The target is the UPF0235 protein DIC34_03085 from an unclassified Treponema, possibly a single domain of it.

Target sequence: MISMNQAGDRVLLEVKVVPSASRTEIVGEKDGKLRVRVAAAPEDGKANLELRTFFAKLLGCSKSAAELVRGEKSRIKTLAFPASAAERLQALIGISDTVPPLIHRIEKA

Starting nanobody, numbered sequentially like the target: QVQLVESGGGLVQAGGSLRLSCAASGFTIYDYAVWWYRQAPGKEREWVAAISAEYGISWYADSVKGRFTISRDNAKNTVYLQMNSLKPEDTAVYYCNVRGEPSGEPPQDYWGQGTQVTVSA

Predicted complex (target, then binder):
């Protein structure tokens, strides 16, 4: 089950990056994380930019508001989005009609 | 002037099909995700389907999965929602939405006027 956390005015999403030869797409869930195929190595800044761009366009927020808050060089990454994206994230990850069970304030570096 | 116009709604018997269109003007629909919602009288608006920018990856609510198909025609700057095996429960006003920055302004929602779909038993 993928969980989504609201932290202050932002919503956190954990993703697991799966290397791909072709295109970015959501491919499922494992261990509470959304699996996302990306045509770049997880350690690569190109993968981070691609993830932020993909979700920003999908959710309709600015790319700067789609922030990578953890996992810059890791396959496991945490993205933060404006609270306005929460409803659409819930729709995409199958948590319709369910309020996120945990809300934390995002701590920034 | 960013605009979305839905069309293709109407009255259809249960089991029938309709194809809705969401025609975009003032921006290139390829660059944005398009989300379809519906709202029946006295109910909250509910998400139905979405198609991603560029790659065209689609997602569906469980209630319509297998019956509805979303697609995009970039040459016509239009997104379609093909609705098959319609049920009376599908009766609603259907809206398409783009959320984003087509003019460089802060992100905002752009909605069409809606198109009525009525499915009779």
């Amino acid at each position: 089950m993928i969980s989504m956390n609201q932290a202050g005015d932002r919503v956190l999403l954990e993703v697991k990056v799966v290397p791909s030869a072709s295109r970015t797409e959501i491919v499922g869930e494992k261990d509470g994380k959304l699996r996302v195929r990306v045509a770049a190595a997880p350690e690569d800044g190109k993968a981070n930019l691609e993830l932020r761009t993909f979700f920003a366009k999908l959710l309709g927020c600015s790319k700067s508001a789609a922030e990578l808050v953890r996992g810059e060089k890791s396959r496991i990454k945490t993205l933060a989005f404006p609270a306005s994206a929460a409803e659409r994230l819930q729709a995409l990850i199958g948590i319709s009609d369910t309020v996120p069970p945990l809300i934390h304030r995002i701590e920034k570096a | 002037q960013v605009q979305l116009v839905e069309s293709g709604g109407g009255l259809v018997q249960a089991g029938g099909s309709l194809r809705l269109s969401c025609a975009a003007s003032g921006f290139t629909i390829y660059d944005y995700a398009v989300w379809w919602y519906r709202q029946a009288p006295g109910k909250e608006r509910e998400w139905v389907a979405a198609i991603s920018a560029e790659y065209g990856i689609s997602w569906y609510a469980d209630s319509v999965k297998g019956r509805f198909t979303i697609s995009r025609d970039n040459a016509k700057n239009t997104v379609y929602l093909q609705m098959n095996s319609l049920k009376p429960e599908d009766t609603a006003v259907y809206y398409c939405n783009v959320r984003g920055e087509p003019s460089g302004e802060p992100p905002q929602d752009y909605w069409g006027q809606g198109t009525q779909v009525t499915v009779s038993a």

Nothing here has been tested at the bench; all structures and effects on binding are a model's predictions.

We begin with D31E+S52G+Y55F+R99E in the binder, which scores far below the starting design. The model cannot place it reliably, so we reason from the original contacts. Binder Tyr55 lies against target Arg23, Thr24 and Phe54 and hydrogen-bonds to Glu50, a bond phenylalanine cannot make. Binder Arg99 contacts target Gly60 and Arg88 and bonds to the backbone of Ser84. Glutamate would relieve the like-charge pairing with Arg88 but give up that hydrogen-bond donor. Binder Asp31 and Ser52 only graze the target. With four mutations together, we cannot single out a cause.

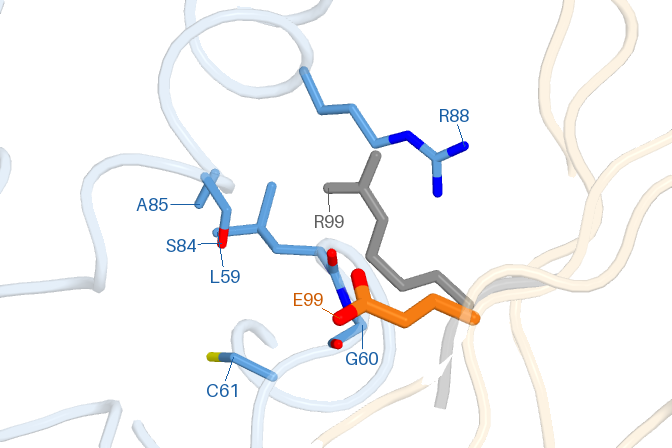
R99E laid onto the earlier pose near target Gly60, Ser84 and Arg88, with the old side chain gray, the new one orange and the target blue. Dashes in these pictures mark polar contacts in a single prediction; the discussion ignores those that don't recur across predictions.

For E54I+Y55D, predicted affinity is far lower than at the start, and the binding mode is uncertain. Isoleucine cannot keep binder Glu54's salt bridge to target Lys57. Aspartate removes the ring at 55 and would bring a negative charge toward target Glu50. Either could plausibly undermine the CDR2 loop's hold.

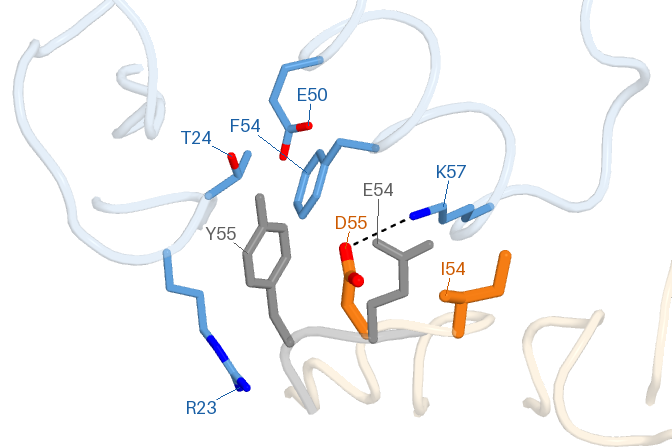
E54I+Y55D with target Arg23, Thr24, Glu50, Phe54 and Lys57.

W35L+N97Y is predicted to impair binding severely, leaving no dependable placement. Binder Trp35 rests on target Arg88 and Leu92 and hydrogen-bonds to the backbone of Leu58; leucine is smaller and has no side-chain donor. Binder Asn97 hydrogen-bonds to target Arg88, where a bulky tyrosine may not fit. The start remains our running best.

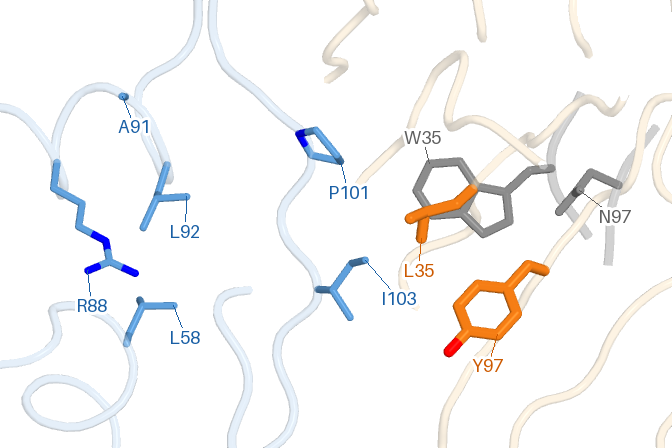
W35L+N97Y with target Leu58, Arg88, Ala91 and Leu92.

I57L+P107V scores above the start and becomes the running best. Binder Leu57 keeps isoleucine's contact with target Glu25 and also reaches Phe54, perhaps because leucine branches farther from the backbone. In CDR3, Pro107 sat against target Cys61 and Ser62, whereas valine only brushes that loop. The added hydrophobic contact is an attractive explanation, though the two mutations arrive together.

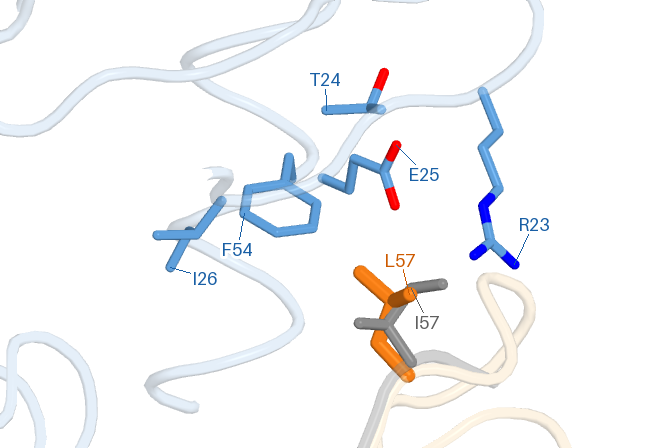
I57L among target Arg23, Thr24, Glu25, Ile26 and Phe54.

By the model, adding Y32H+V34M+G56D+S103G makes binding more likely, and we carry all four forward. None of these positions holds a steady target contact before or after. Elsewhere, binder Tyr37 now leans on target Arg88 and binder Trp47 on Leu92. Meanwhile binder Trp35 loses its bond to the target Leu58 backbone, and binder Trp59 leaves target Ile26. The effect may be indirect, through loop shape.

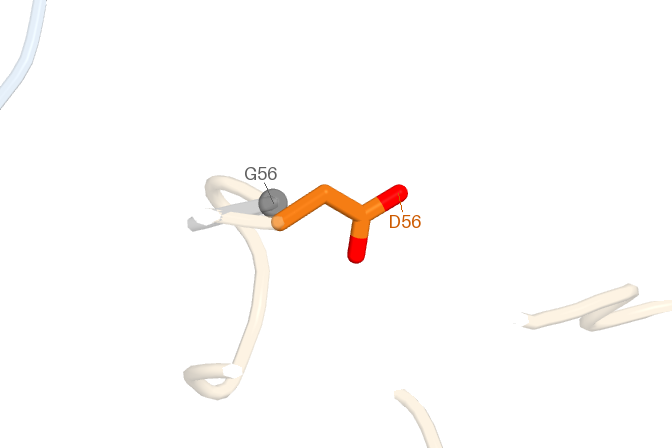
G56D, with no target residue close enough to draw.

With A50V+V107I, predicted affinity is lower than for the running best. Binder position 50 just skims target Leu92 with either side chain. Ile107 settles against target Cys61, where valine lightly touched Gly60, Cys61 and Ser62. Extra hydrophobic bulk brings no benefit in this pair, and the contacts do not explain the decline.

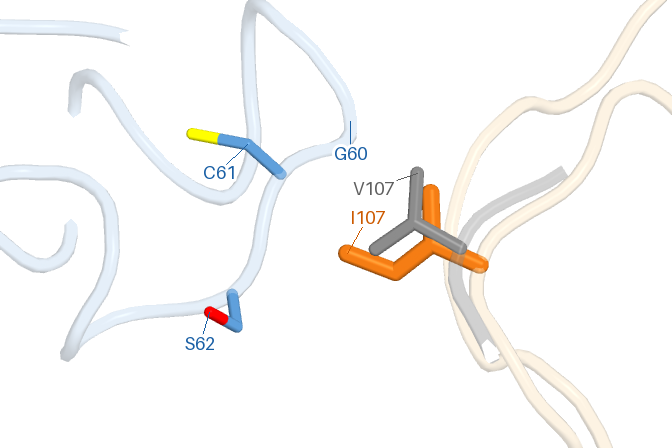
V107I beside target Gly60, Cys61 and Ser62.

H32Y+D56G scores far below the running best, and the model loses confidence in the complex. This variant restores two starting residues at positions with no steady target contact. At least one of binder His32 and Asp56 therefore seems important in this background, possibly by holding a loop in shape. We keep both.

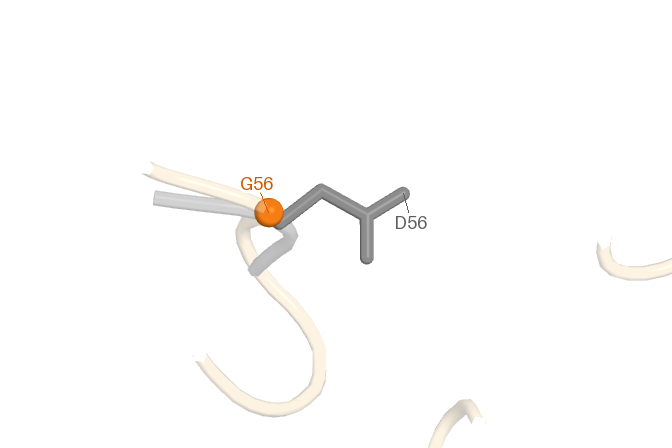
D56G, with no target residue near enough to show.

W35L+S52W+Y55L+E101Q is much less likely to bind, by the model, which finds no convincing arrangement. Leucines replace two binder rings, Trp35 against target Arg88 and Leu92, and Tyr55 against Phe54, where the bond to Glu50 also becomes impossible. Tryptophan at 52 might crowd target Leu58, which serine only grazed. Binder Glu101 had just a faint contact with target Ser62.

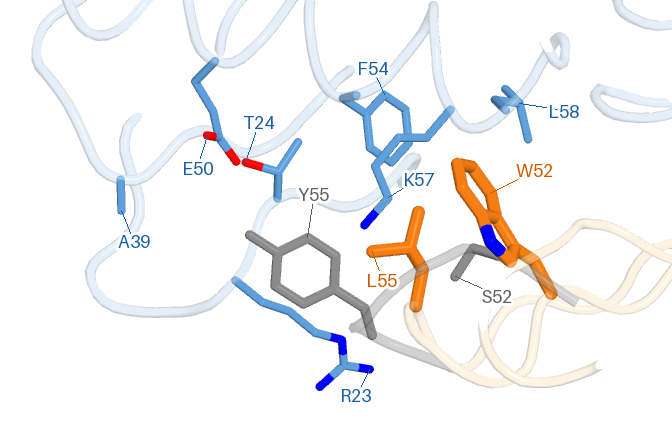
S52W and Y55L with target Arg23, Glu50, Phe54, Lys57 and Leu58.

Predicted affinity is also far lower for W35S+Y55R, whose placement is unresolved. Serine offers almost none of tryptophan's surface to target Arg88 and Leu92. Arginine at 55 could in principle pair with target Glu50, but it lacks the aromatic ring and would sit near the positive Arg23.

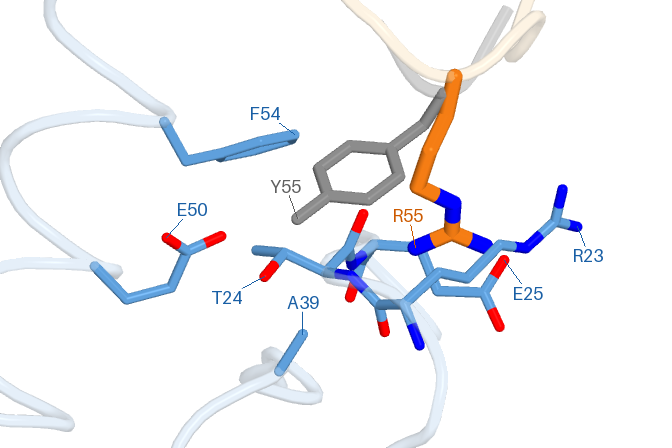
Y55R laid onto the earlier pose near target Arg23, Thr24, Glu50 and Phe54.

E105R+V107P is predicted to impair binding greatly, with no trustworthy complex to inspect. Binder Glu105 had no steady target contact, and Val107 only touched the target's Gly60–Ser62 loop lightly. Proline was accommodated here in the starting design, so the contacts explain little. The charge reversal or a change in CDR3 shape could be responsible.

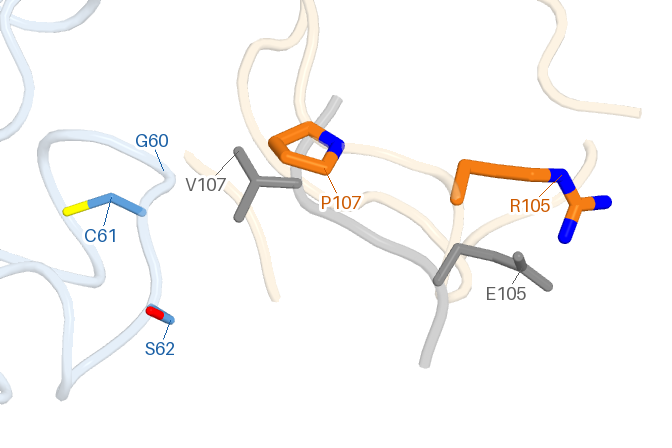
E105R+V107P and target Gly60, Cys61 and Ser62.

S58T+P102I is predicted to improve binding, giving us a new running best. Neither binder position contacts the target steadily, before or after, so there is no direct explanation. Threonine tends to favor extended backbones, and replacing proline frees a backbone angle; either might help position neighboring residues.

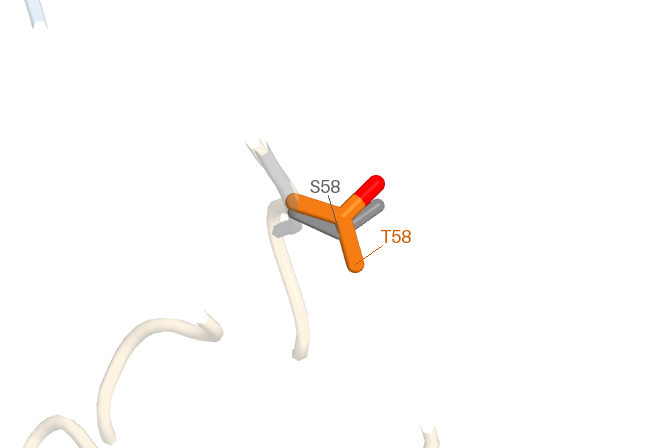
S58T, with no target residue within drawing range.

L57Y+E101D scores far below that design, although this time we have contacts to compare. Binder Tyr57 stays against target Glu25 and even gains a hydrogen bond to it, but loses leucine's contact with Phe54. Asp101, like glutamate, hardly meets target Ser62. I infer that reaching Phe54 may be worth more than the new polar bond, though the second mutation could contribute.

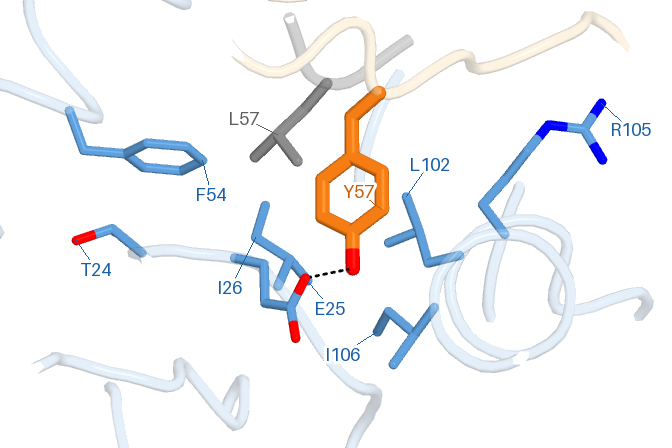
L57Y with target Thr24, Glu25, Ile26 and Phe54.

The model rates D31W+Y55W+R99Y+E101Q far less likely to bind and cannot settle on an orientation. Tryptophan keeps position 55 aromatic but is larger and lacks the hydroxyl that met target Glu50. Tyrosine at 99 is unlikely to reproduce arginine's bond to the target Ser84 backbone. Binder positions 31 and 101 had only marginal contacts, with target Lys57 and Ser62 respectively.

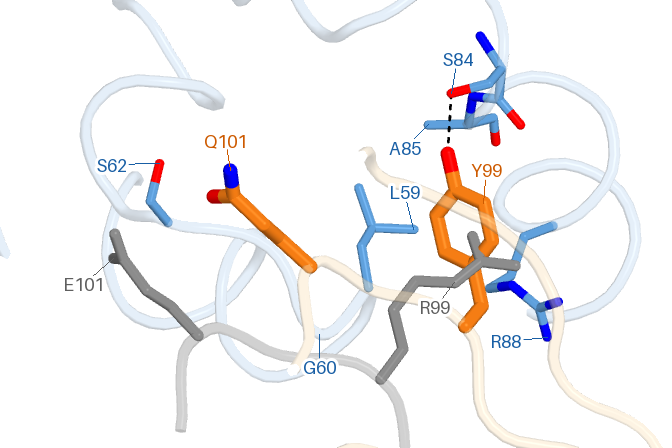
R99Y and E101Q near target Gly60, Ser62, Ser84 and Arg88.

For Y55I+G100S, predicted affinity is much lower, and the complex is poorly defined. Isoleucine supplies neither a flat ring for target Phe54 nor a hydroxyl for Glu50. Binder Gly100 passes close to target Gly60, where serine might restrict the backbone. Each Tyr55 replacement so far has fared badly, although always alongside other mutations.

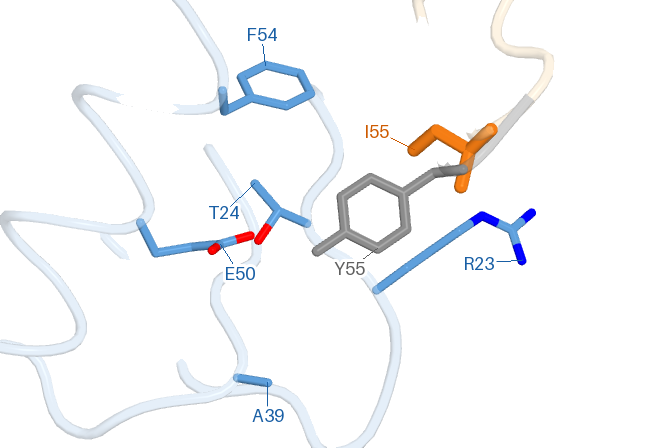
Y55I with target Arg23, Thr24, Glu50 and Phe54.

L57M+N97R scores far below the running best, again without a reliable placement. Methionine is hydrophobic but more flexible than the leucine lying against target Glu25 and Phe54. The likelier trouble is at binder position 97, where a long, positive side chain would face target Arg88 in place of asparagine's hydrogen bond.

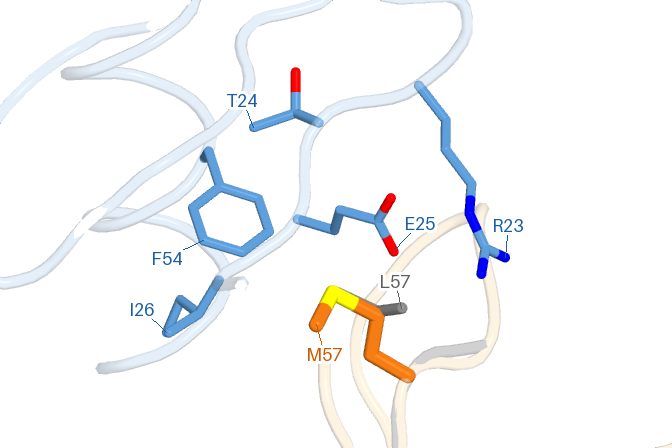
L57M laid onto the earlier pose near target Glu25, Ile26 and Phe54.

L57I+V107L is predicted to impair binding. Binder Ile57 keeps target Glu25 but loses Phe54, mirroring what we saw when leucine came in. Position 107 rests against target Cys61 as either valine or leucine. That points toward the Phe54 contact, without isolating it.

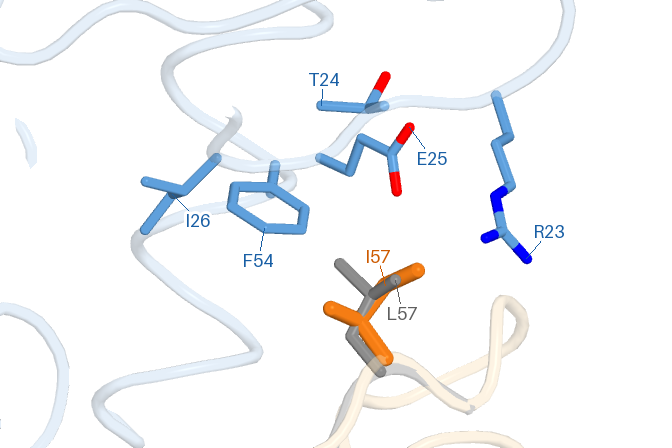
L57I with target Thr24, Glu25, Ile26 and Phe54.

The best design overall is thus the one reached with S58T+P102I, which also carries I57L+P107V and Y32H+V34M+G56D+S103G. It scores far above the start, and its modelled interface is confident.

Final sequence: QVQLVESGGGLVQAGGSLRLSCAASGFTIYDHAMWWYRQAPGKEREWVAAISAEYDLTWYADSVKGRFTISRDNAKNTVYLQMNSLKPEDTAVYYCNVRGEIGGEPVQDYWGQGTQVTVSA

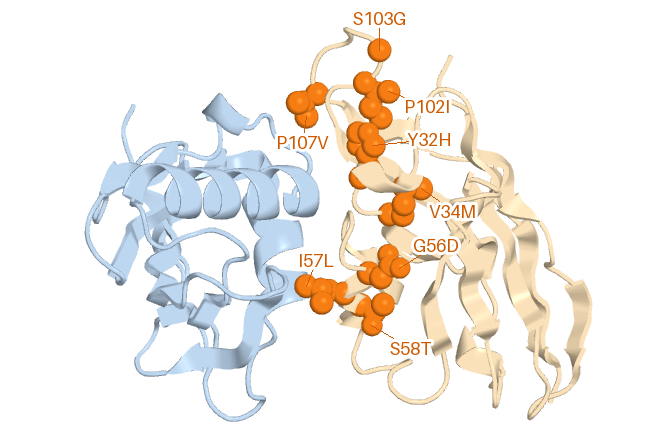
The whole final complex, target pale blue and binder pale orange, with side chains that differ from the start as orange spheres.

So what does this target want? The predictions favor aromatic cover for its helices: binder Trp35, Trp47 and Trp59, with the small Ala33, lie across target Leu58, Arg88, Ala91 and Leu92. Target Arg88 takes polar partners, with hydrogen bonds from binder Tyr37 and Asn97 and a salt bridge from Asp109. Binder Arg99 reaches the target Ser84 backbone despite the like charge nearby.

In CDR2, they favor an acid at 54 for target Lys57, tyrosine at 55 to combine a ring against Phe54 with a hydroxyl for Glu50, and leucine at 57 to reach Phe54 too. A modest valine suits 107, beside target Cys61. Binder His32 and Asp56 are worth keeping as a pair, even without steady contacts.

Since every variant combines mutations, the warnings are inferences. The predictions argue against shrinking the binder's Trp35, replacing Tyr55 or Arg99, putting a large side chain at 97, or giving up the contact between Leu57 and the target's Phe54.